The target was a glutathione peroxidase from Pseudomonadota.

Target sequence: MFKKIGIVLIMIALFPISKNKSFAGDGDNAYSFTFKSIDNDPLPLSKYKGKVILVVNTASYCGFTSQYNKMQKLWEKYKDSGLIVLGVPSNNFGNQEPGSEEQIKEFCEVNFQVNFPMTSKVDVKGTSAHPFYSWASTKMGIMSVPRWNFHKYLISTEGKLVDWFSSTTSPMSSKVIEAIKQQLPRS

Starting binder: EELNEEEEEFVKRIVKRQREKARKGIISEEDEKLEIDQMREAAEDGDEDDPEMREFAKRFLELYLKR

The predicted pose of the binder on its target:
Amino acid sequence: MFKKIGIVLIMIALFPISKNKSFAGDGDNAYSFTFKSIDNDPLPLSKYKGKVILVVNTASYCGFTSQYNKMQKLWEKYKDSGLIVLGVPSNNFGNQEPGSEEQIKEFCEVNFQVNFPMTSKVDVKGTSAHPFYSWASTKMGIMSVPRWNFHKYLISTEGKLVDWFSSTTSPMSSKVIEAIKQQLPRS
Amino acid sequence: EELNEEEEEFVKRIVKRQREKARKGIISEEDEKLEIDQMREAAEDGDEDDPEMREFAKRFLELYLKR
Repeated sequence: MFKKIGIVLIMIALFPISKNKSFAGDGDNAYSFTFKSIDNDPLPLSKYKGKVILVVNTASYCGFTSQYNKMQKLWEKYKDSGLIVLGVPSNNFGNQEPGSEEQIKEFCEVNFQVNFPMTSKVDVKGTSAHPFYSWASTKMGIMSVPRWNFHKYLISTEGKLVDWFSSTTSPMSSKVIEAIKQQLPRS
Repeated sequence: EELNEEEEEFVKRIVKRQREKARKGIISEEDEKLEIDQMREAAEDGDEDDPEMREFAKRFLELYLKR
């Protein structure tokens, strides 16, 4: 009379998560910084680990607002390949973003059908600059700091600041696209 | 390549706004100079993939510097 309820001990081969120290020197990468989203939720940049991030300071009353359309197209083209386009509203240049987050969100959605992530409005220069912008200003020299609306920072899949592009450079320019493709995971 | 009617109205609106805010001290002299410098860069050396920005910048400079 054999009634054996066999408890099969499933041997799970646990690969040791050995010494993957992707954050050795966290003070040297973007993932220690947190924004607020435009909806007032926490938006830590560590949410985007392993992705390329194009960080763009924006303004709704700027003559360069055609770049919102270009940012949206870039986002749609590469989001499934590991790109994040991050819009960072700021009033620091020409007083061109005076509105509330709700007004900014409505403007971008209505006029450009924006659905890439956006932060709440922050300072991007001076002593009150958001810590990400203070950090970025120390990394690639004085010429790499935002000088106007639609300045761009490129963050690698490891969270490193690897490039920047001026306000007059289109998000869909060949040099921006090539720099992104060099950073994207394989391909 | 001239701006269409909507684009022309947009540039005029921005020029009027920026002049008024500069005159009121809301826009600093430094920011006014930076805006002019950015428009010159866009007009002269601007990205060929964004002709809308280049044409805006050319027209902005014509209107802003005229007075």

All structures and mutation effects described here came from computational prediction, with nothing measured.

The first mutant was A42N/D47N. The binder's A42 rested against target F64, and D47 hydrogen-bonded to the backbone of target S170. Should both changes be made, recognition was predicted to deteriorate sharply. No reliable complex emerged, so any explanation is tentative: asparagine may have been too large and polar beside F64, or the lost charge may have mattered.

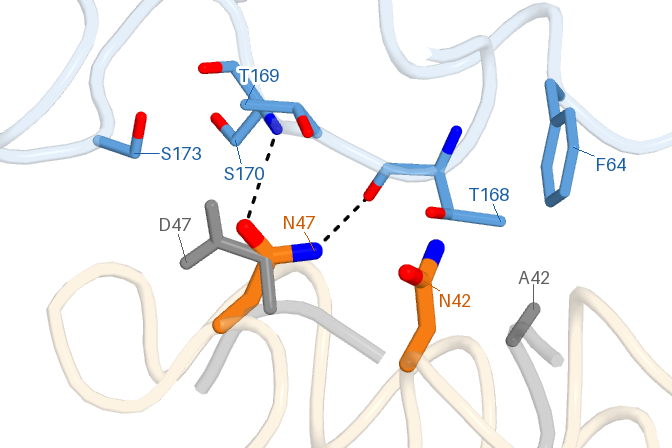
A42N/D47N near target F64 and S170, with old side chains gray, new ones orange and target residues blue. The close-ups each come from a single predicted structure, whose polar contacts are dashed; some don't hold up in repeat predictions, and the text doesn't count them.

E41S/M53S shortened E41, which hydrogen-bonded to target T168, and M53, which lay against target F64 and T168. Expected effect on affinity: essentially none. S41 only grazed T168, but S53 still touched F64 and hydrogen-bonded to target S66, perhaps compensating. The starting design remained the current lead.

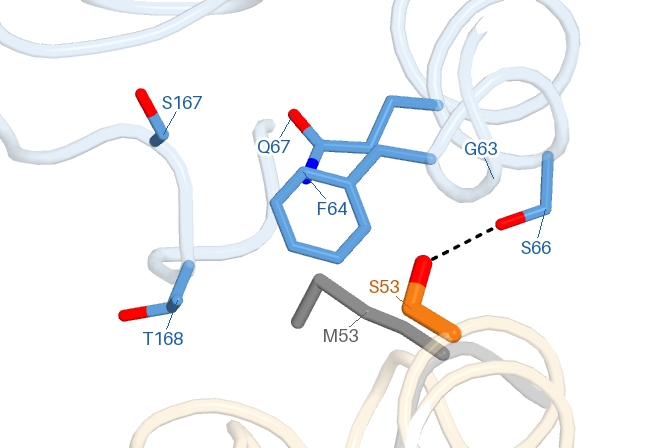
M53S near target F64, S66 and T168.

In R17I/E35Y, the outgoing arginine touched target Y61 and bonded to the N95 backbone, while the glutamate met target Q96 and W148. Afterward, the binder was predicted to bind far more loosely. Y35 kept W148 but lost the hydrogen bond to Q96, and I17 made no steady contact. Binder I14 also left Y61, suggesting that helix 1 had been unsettled.

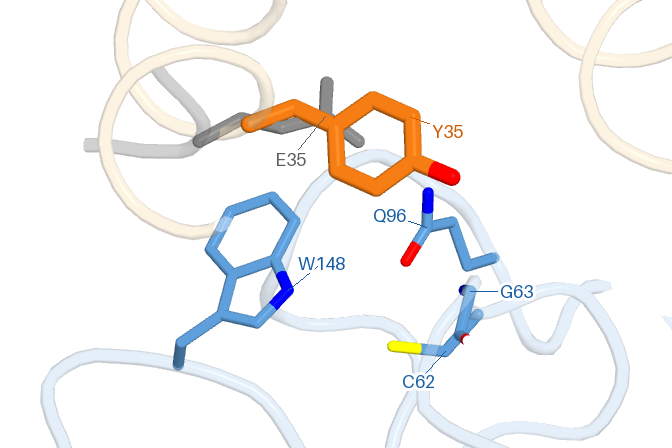
E35Y near target Q96 and W148.

E6K/E35G changed the same glutamate along with E6, which had no steady contact. Predicted binding improved, making this the current lead. K6 stayed clear and G35 only brushed target W148, while binder K21 and L34 reached target N95 and F93. Removing a charge beside W148 may have helped, though neither mutation was tested alone.

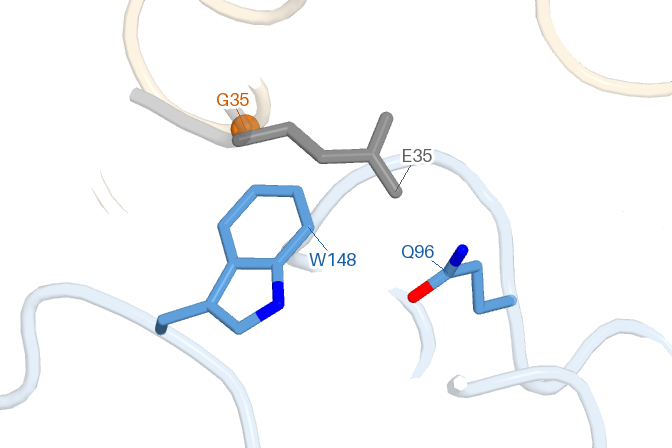
E35G near target Q96 and W148.

F10M/M53H replaced a phenylalanine skimming target C62, G63 and T65, and the methionine against target F64 and T168. With both made, recognition was expected to deteriorate greatly. M10 reached target N111 and F112 and H53 bonded to target Q67, but the binder shifted, and helix 1 lost its I14 contact with Y61 and hydrogen bonds from R17 and Q18. That shift may have outweighed the gains.

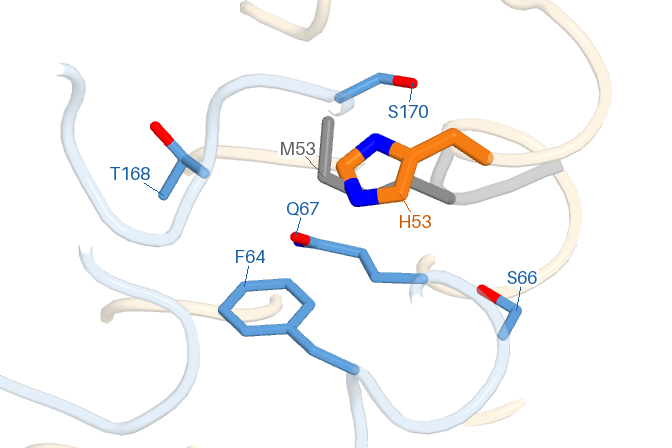
M53H near target F64 and Q67, with the old binder laid onto the new pose.

G35V/F56H altered the glycine near target W148 and the phenylalanine lying on target G63. Predicted effect on affinity: strongly detrimental. V35 met W148, but H56 hardly reached G63, and the binder lost hydrogen bonds to target N95. A branched valine may have fitted poorly, or histidine may have been a poor cover for the exposed glycine.

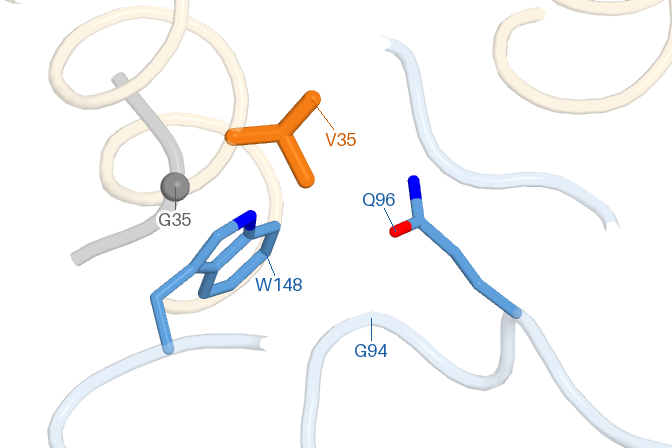
G35V near target Q96 and W148.

R17I/L34T changed the arginine at target Y61 and N95, and a leucine touching target F93 and W148. The resulting binder was predicted to bind more loosely. I17 kept Y61 but could not hydrogen-bond to N95, and T34 kept only W148. The smaller, more polar threonine plausibly suited those aromatic rings less well.

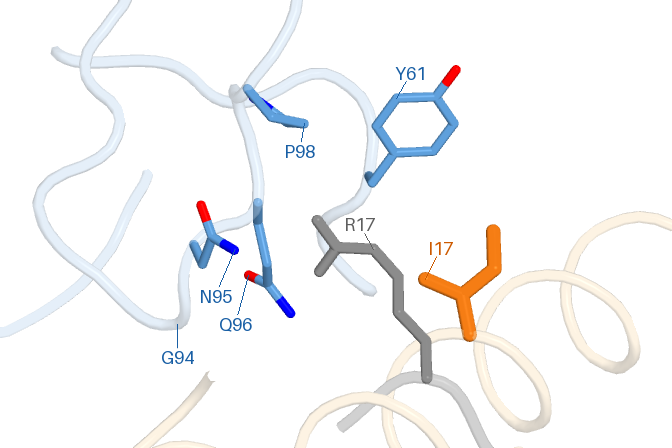
R17I near target Y61 and N95.

D31S/D47E involved one aspartate just reaching target W148 and another bonded to the target's S170 backbone. Modelled binding deteriorated. S31 made only glancing contacts, and E47 touched target T169 and S170 without the hydrogen bond. Its extra carbon may have carried the carboxylate past its partner.

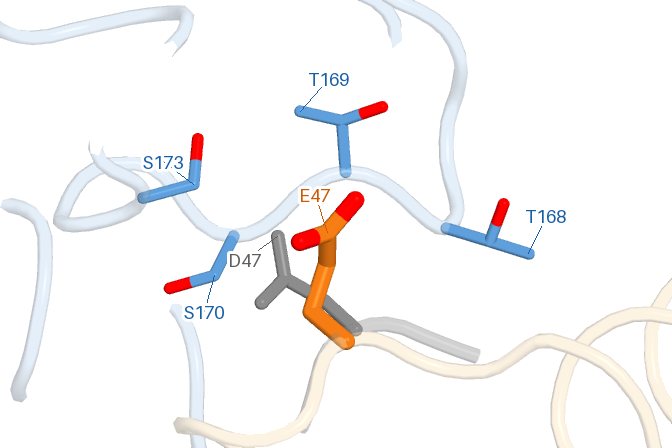
D47E near target T169 and S170.

F10M/D31E changed two residues with only faint contacts, F10 near target C62, G63 and T65, and D31 near target W148. Should these be made, recognition was predicted to improve, and the mutant became the current lead. M10 settled against target F107, while E31 lay on W148 and hydrogen-bonded to the target's G94 backbone. Glutamate's longer reach probably helped. F10M was evidently tolerable in this pairing.

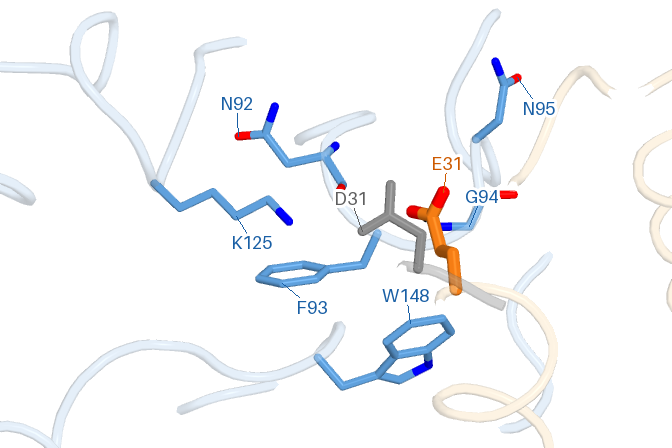
D31E near target G94 and W148.

Next came Q18N/G35Q/Q38L/E44N. Q18 bonded to the target's G94 backbone and touched Q96, G35 grazed target W148, Q38 lay against target F64 and W148, and E44 had no steady partner. Expected effect on affinity: beneficial, giving a new current lead.

N18 bonded to the target's Y61 backbone instead, and Q35 touched W148 and bonded to Q96, as the original glutamate had but without its charge. L38 spanned F64, W148 and T168, a largely nonpolar patch that should suit leucine. N44 stayed clear, and binder M10 now met target T65, N111 and F112. No single mutation could be credited.

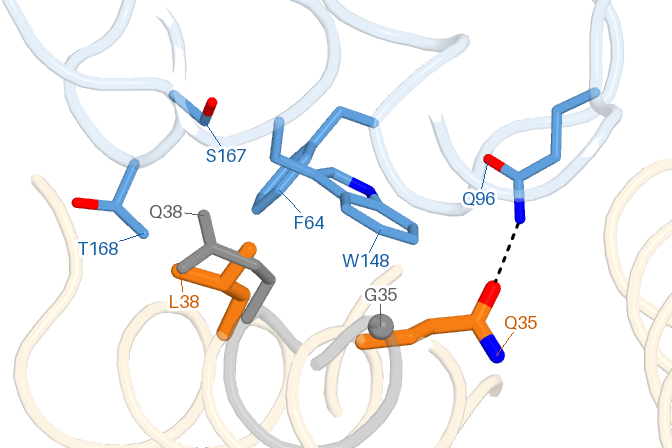
Q38L and G35Q near target F64, Q96, W148 and T168.

M39V/M53H replaced two methionines, the first against target G63 and F64, the second against F64 and Q67. The binder was expected to bind as before, and the current lead stood. V39 retained F64, while H53 traded it for target S170 and a hydrogen bond to Q67. The gains and losses seemed to cancel.

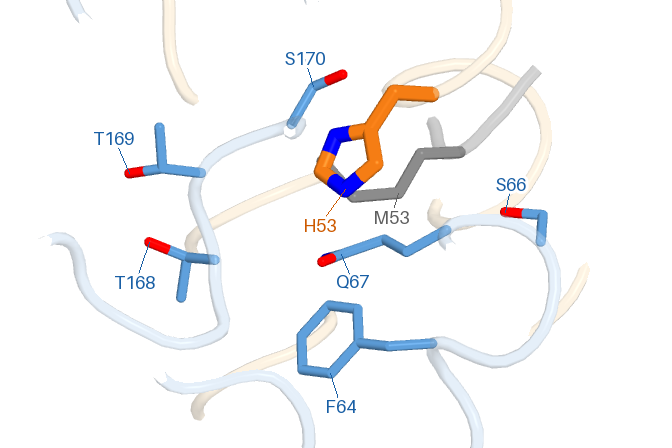
M53H near target F64, Q67 and S170.

I14R/M39E put charges in place of I14, nestled against target Y61, C62 and T65, and M39, against target G63 and F64. Predicted binding deteriorated severely. R14 touched only G63, E39 scarcely reached F64, and binder M10 lost its hold. Burying charges against this uncharged surface was probably costly.

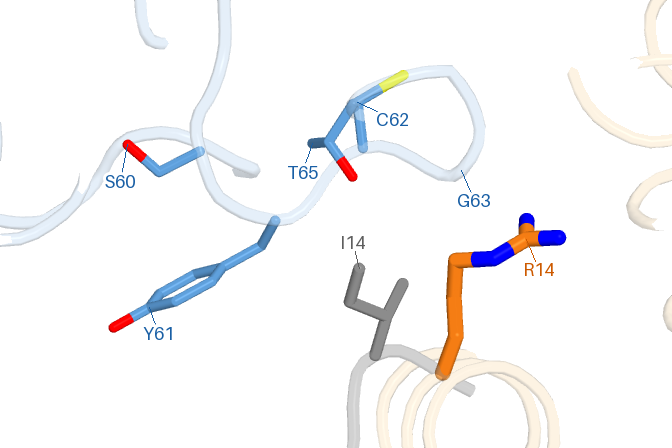
I14R near target Y61, C62, G63 and T65.

K21M/M53H changed a lysine with no steady contact in the current lead, and the methionine at target F64 and Q67. With these made, recognition was expected to continue unaltered. M21 lay against target N95 and Q96 and H53 again bonded to Q67, but binder R17 lost its bond to N95, possibly offsetting them.

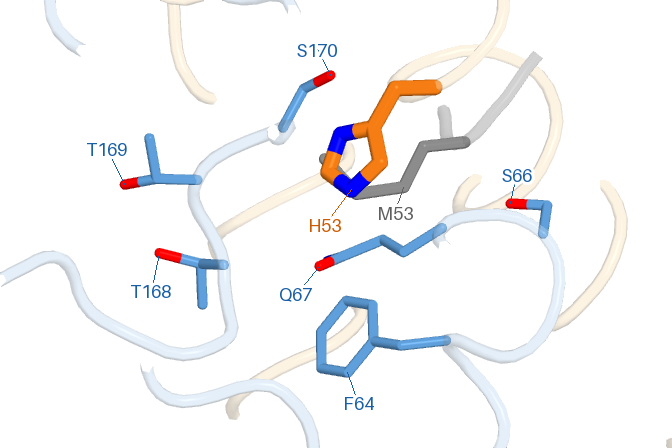
M53H near target Q67 and S170.

M39V/E41I altered the methionine on target G63 and F64 and the glutamate bonded to target T168. Predicted effect on affinity: severely detrimental. The complex could not be placed with confidence. Since M39V had been tolerated earlier, suspicion fell on I41.

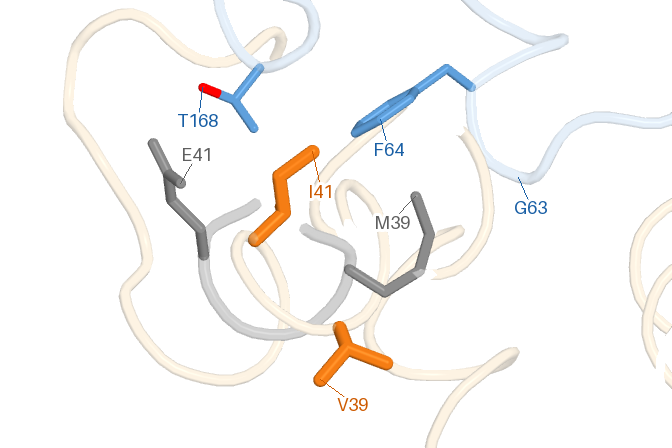
M39V/E41I near target F64 and T168, with the mutant laid onto the earlier pose.

E41I/M53H again replaced target T168's hydrogen-bond partner, along with the methionine at target F64 and Q67. The binder was predicted to bind far more loosely, again with no trustworthy structure. M53H had been tolerated twice in this lead, which implicated E41I. Serine had been acceptable at 41 in the starting design, so the trouble was probably isoleucine's branched, nonpolar bulk more than the missing glutamate.

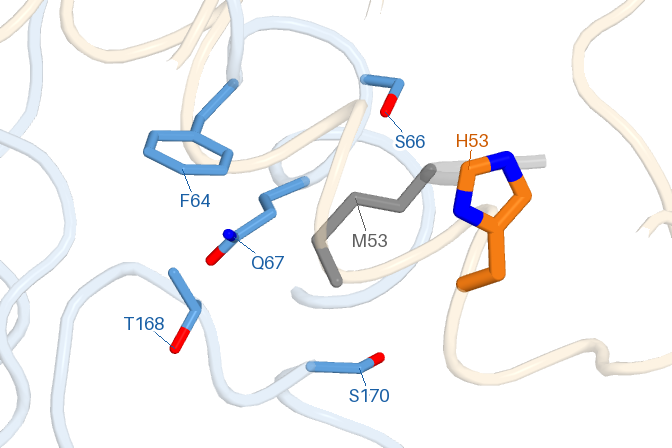
M53H near target F64 and Q67, with the mutant laid onto the earlier pose.

I27L/M53H changed a loop residue resting on target G94, and that same methionine. Modelled binding remained comparable. L27 kept the G94 contact and H53 bonded to target Q67 once more, suggesting that the loop accepted either aliphatic shape.

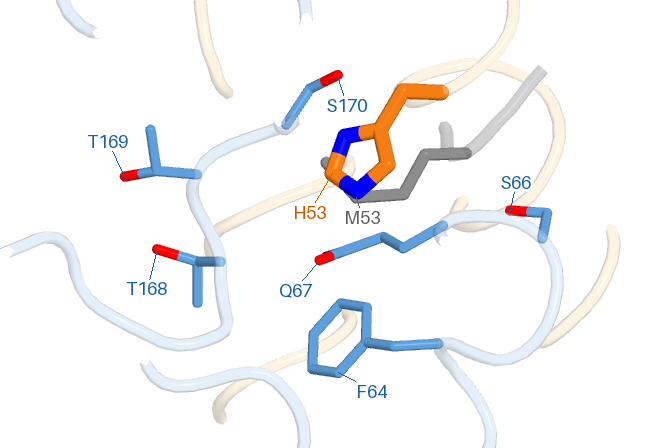
M53H near target F64, Q67 and S170.

K21M/R23A replaced two helix 1 residues that lacked steady target contacts. Should both be made, recognition was predicted to stay about the same. Neither new side chain engaged the target, so these positions apparently contributed little.

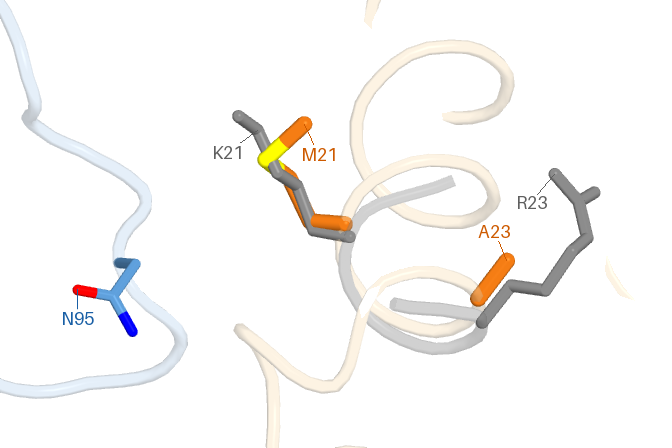
K21M/R23A near target N95.

R17I/I27L changed the arginine touching target Y61 and P98 and bonded to N95, and the isoleucine on target G94. Expected effect on affinity: essentially none. I17 kept Y61, L27 kept G94, and binder K21 took up a bond to the N95 backbone. The earlier losses with R17I may therefore have come from its partner mutations or the different background.

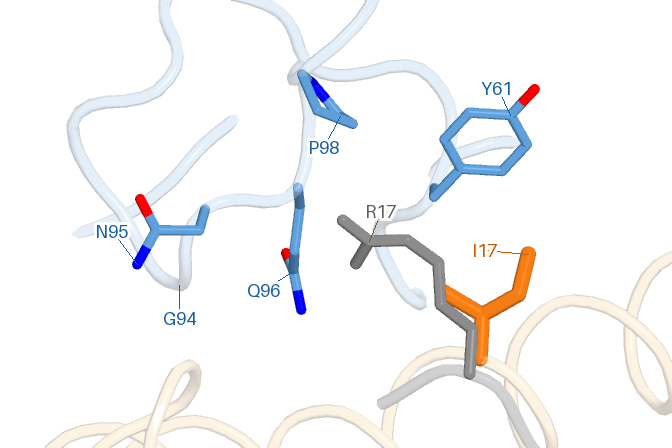
R17I near target Y61, N95 and P98.

The best design overall was thus the Q18N/G35Q/Q38L/E44N mutant, which also carried E6K, F10M and D31E. It had a confidently modelled interface and was predicted to bind far better than the start.

Final binder: EELNEKEEEMVKRIVKRNREKARKGIISEEEEKLQIDLMREAANDGDEDDPEMREFAKRFLELYLKR

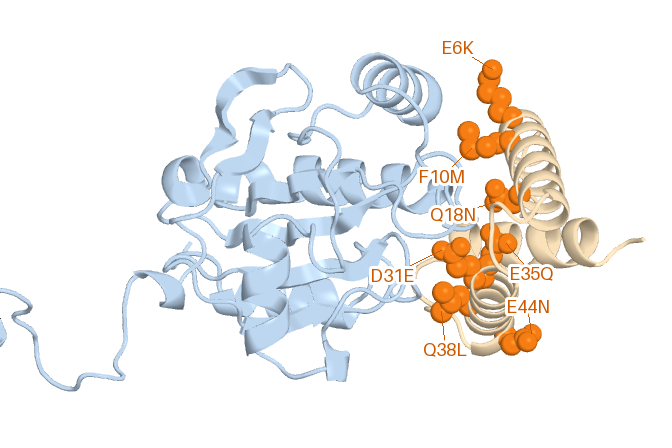
The final complex, with the target pale blue, the binder pale orange and side chains that differ from the start as orange spheres.

For this target, the predictions favored nonpolar cover over the stretch from Y61 to T65 and over W148. The binder supplied it with M10 and I14 on helix 1, L34, L38, M39 and a small A42 on helix 2, and F56 and F60 on helix 3. Around that core, they favored polar side chains of suitable length: N18 to the target's Y61 backbone, E31 to the G94 backbone, Q35 to Q96 and D47 to the S170 backbone. Binder D50 and E52 added salt bridges to target K70, though neither was varied.

Binder positions 21, 23 and 27 looked permissive, as did 17 and 53 in the final background, while 41 accepted polar glutamate or serine. The clearest thing to avoid was isoleucine at 41. From paired mutations, and so less certainly, the predictions also disfavored charges at 14 and 39, tyrosine or valine at 35, threonine at 34, asparagine at 42, histidine at 56, and replacing D47.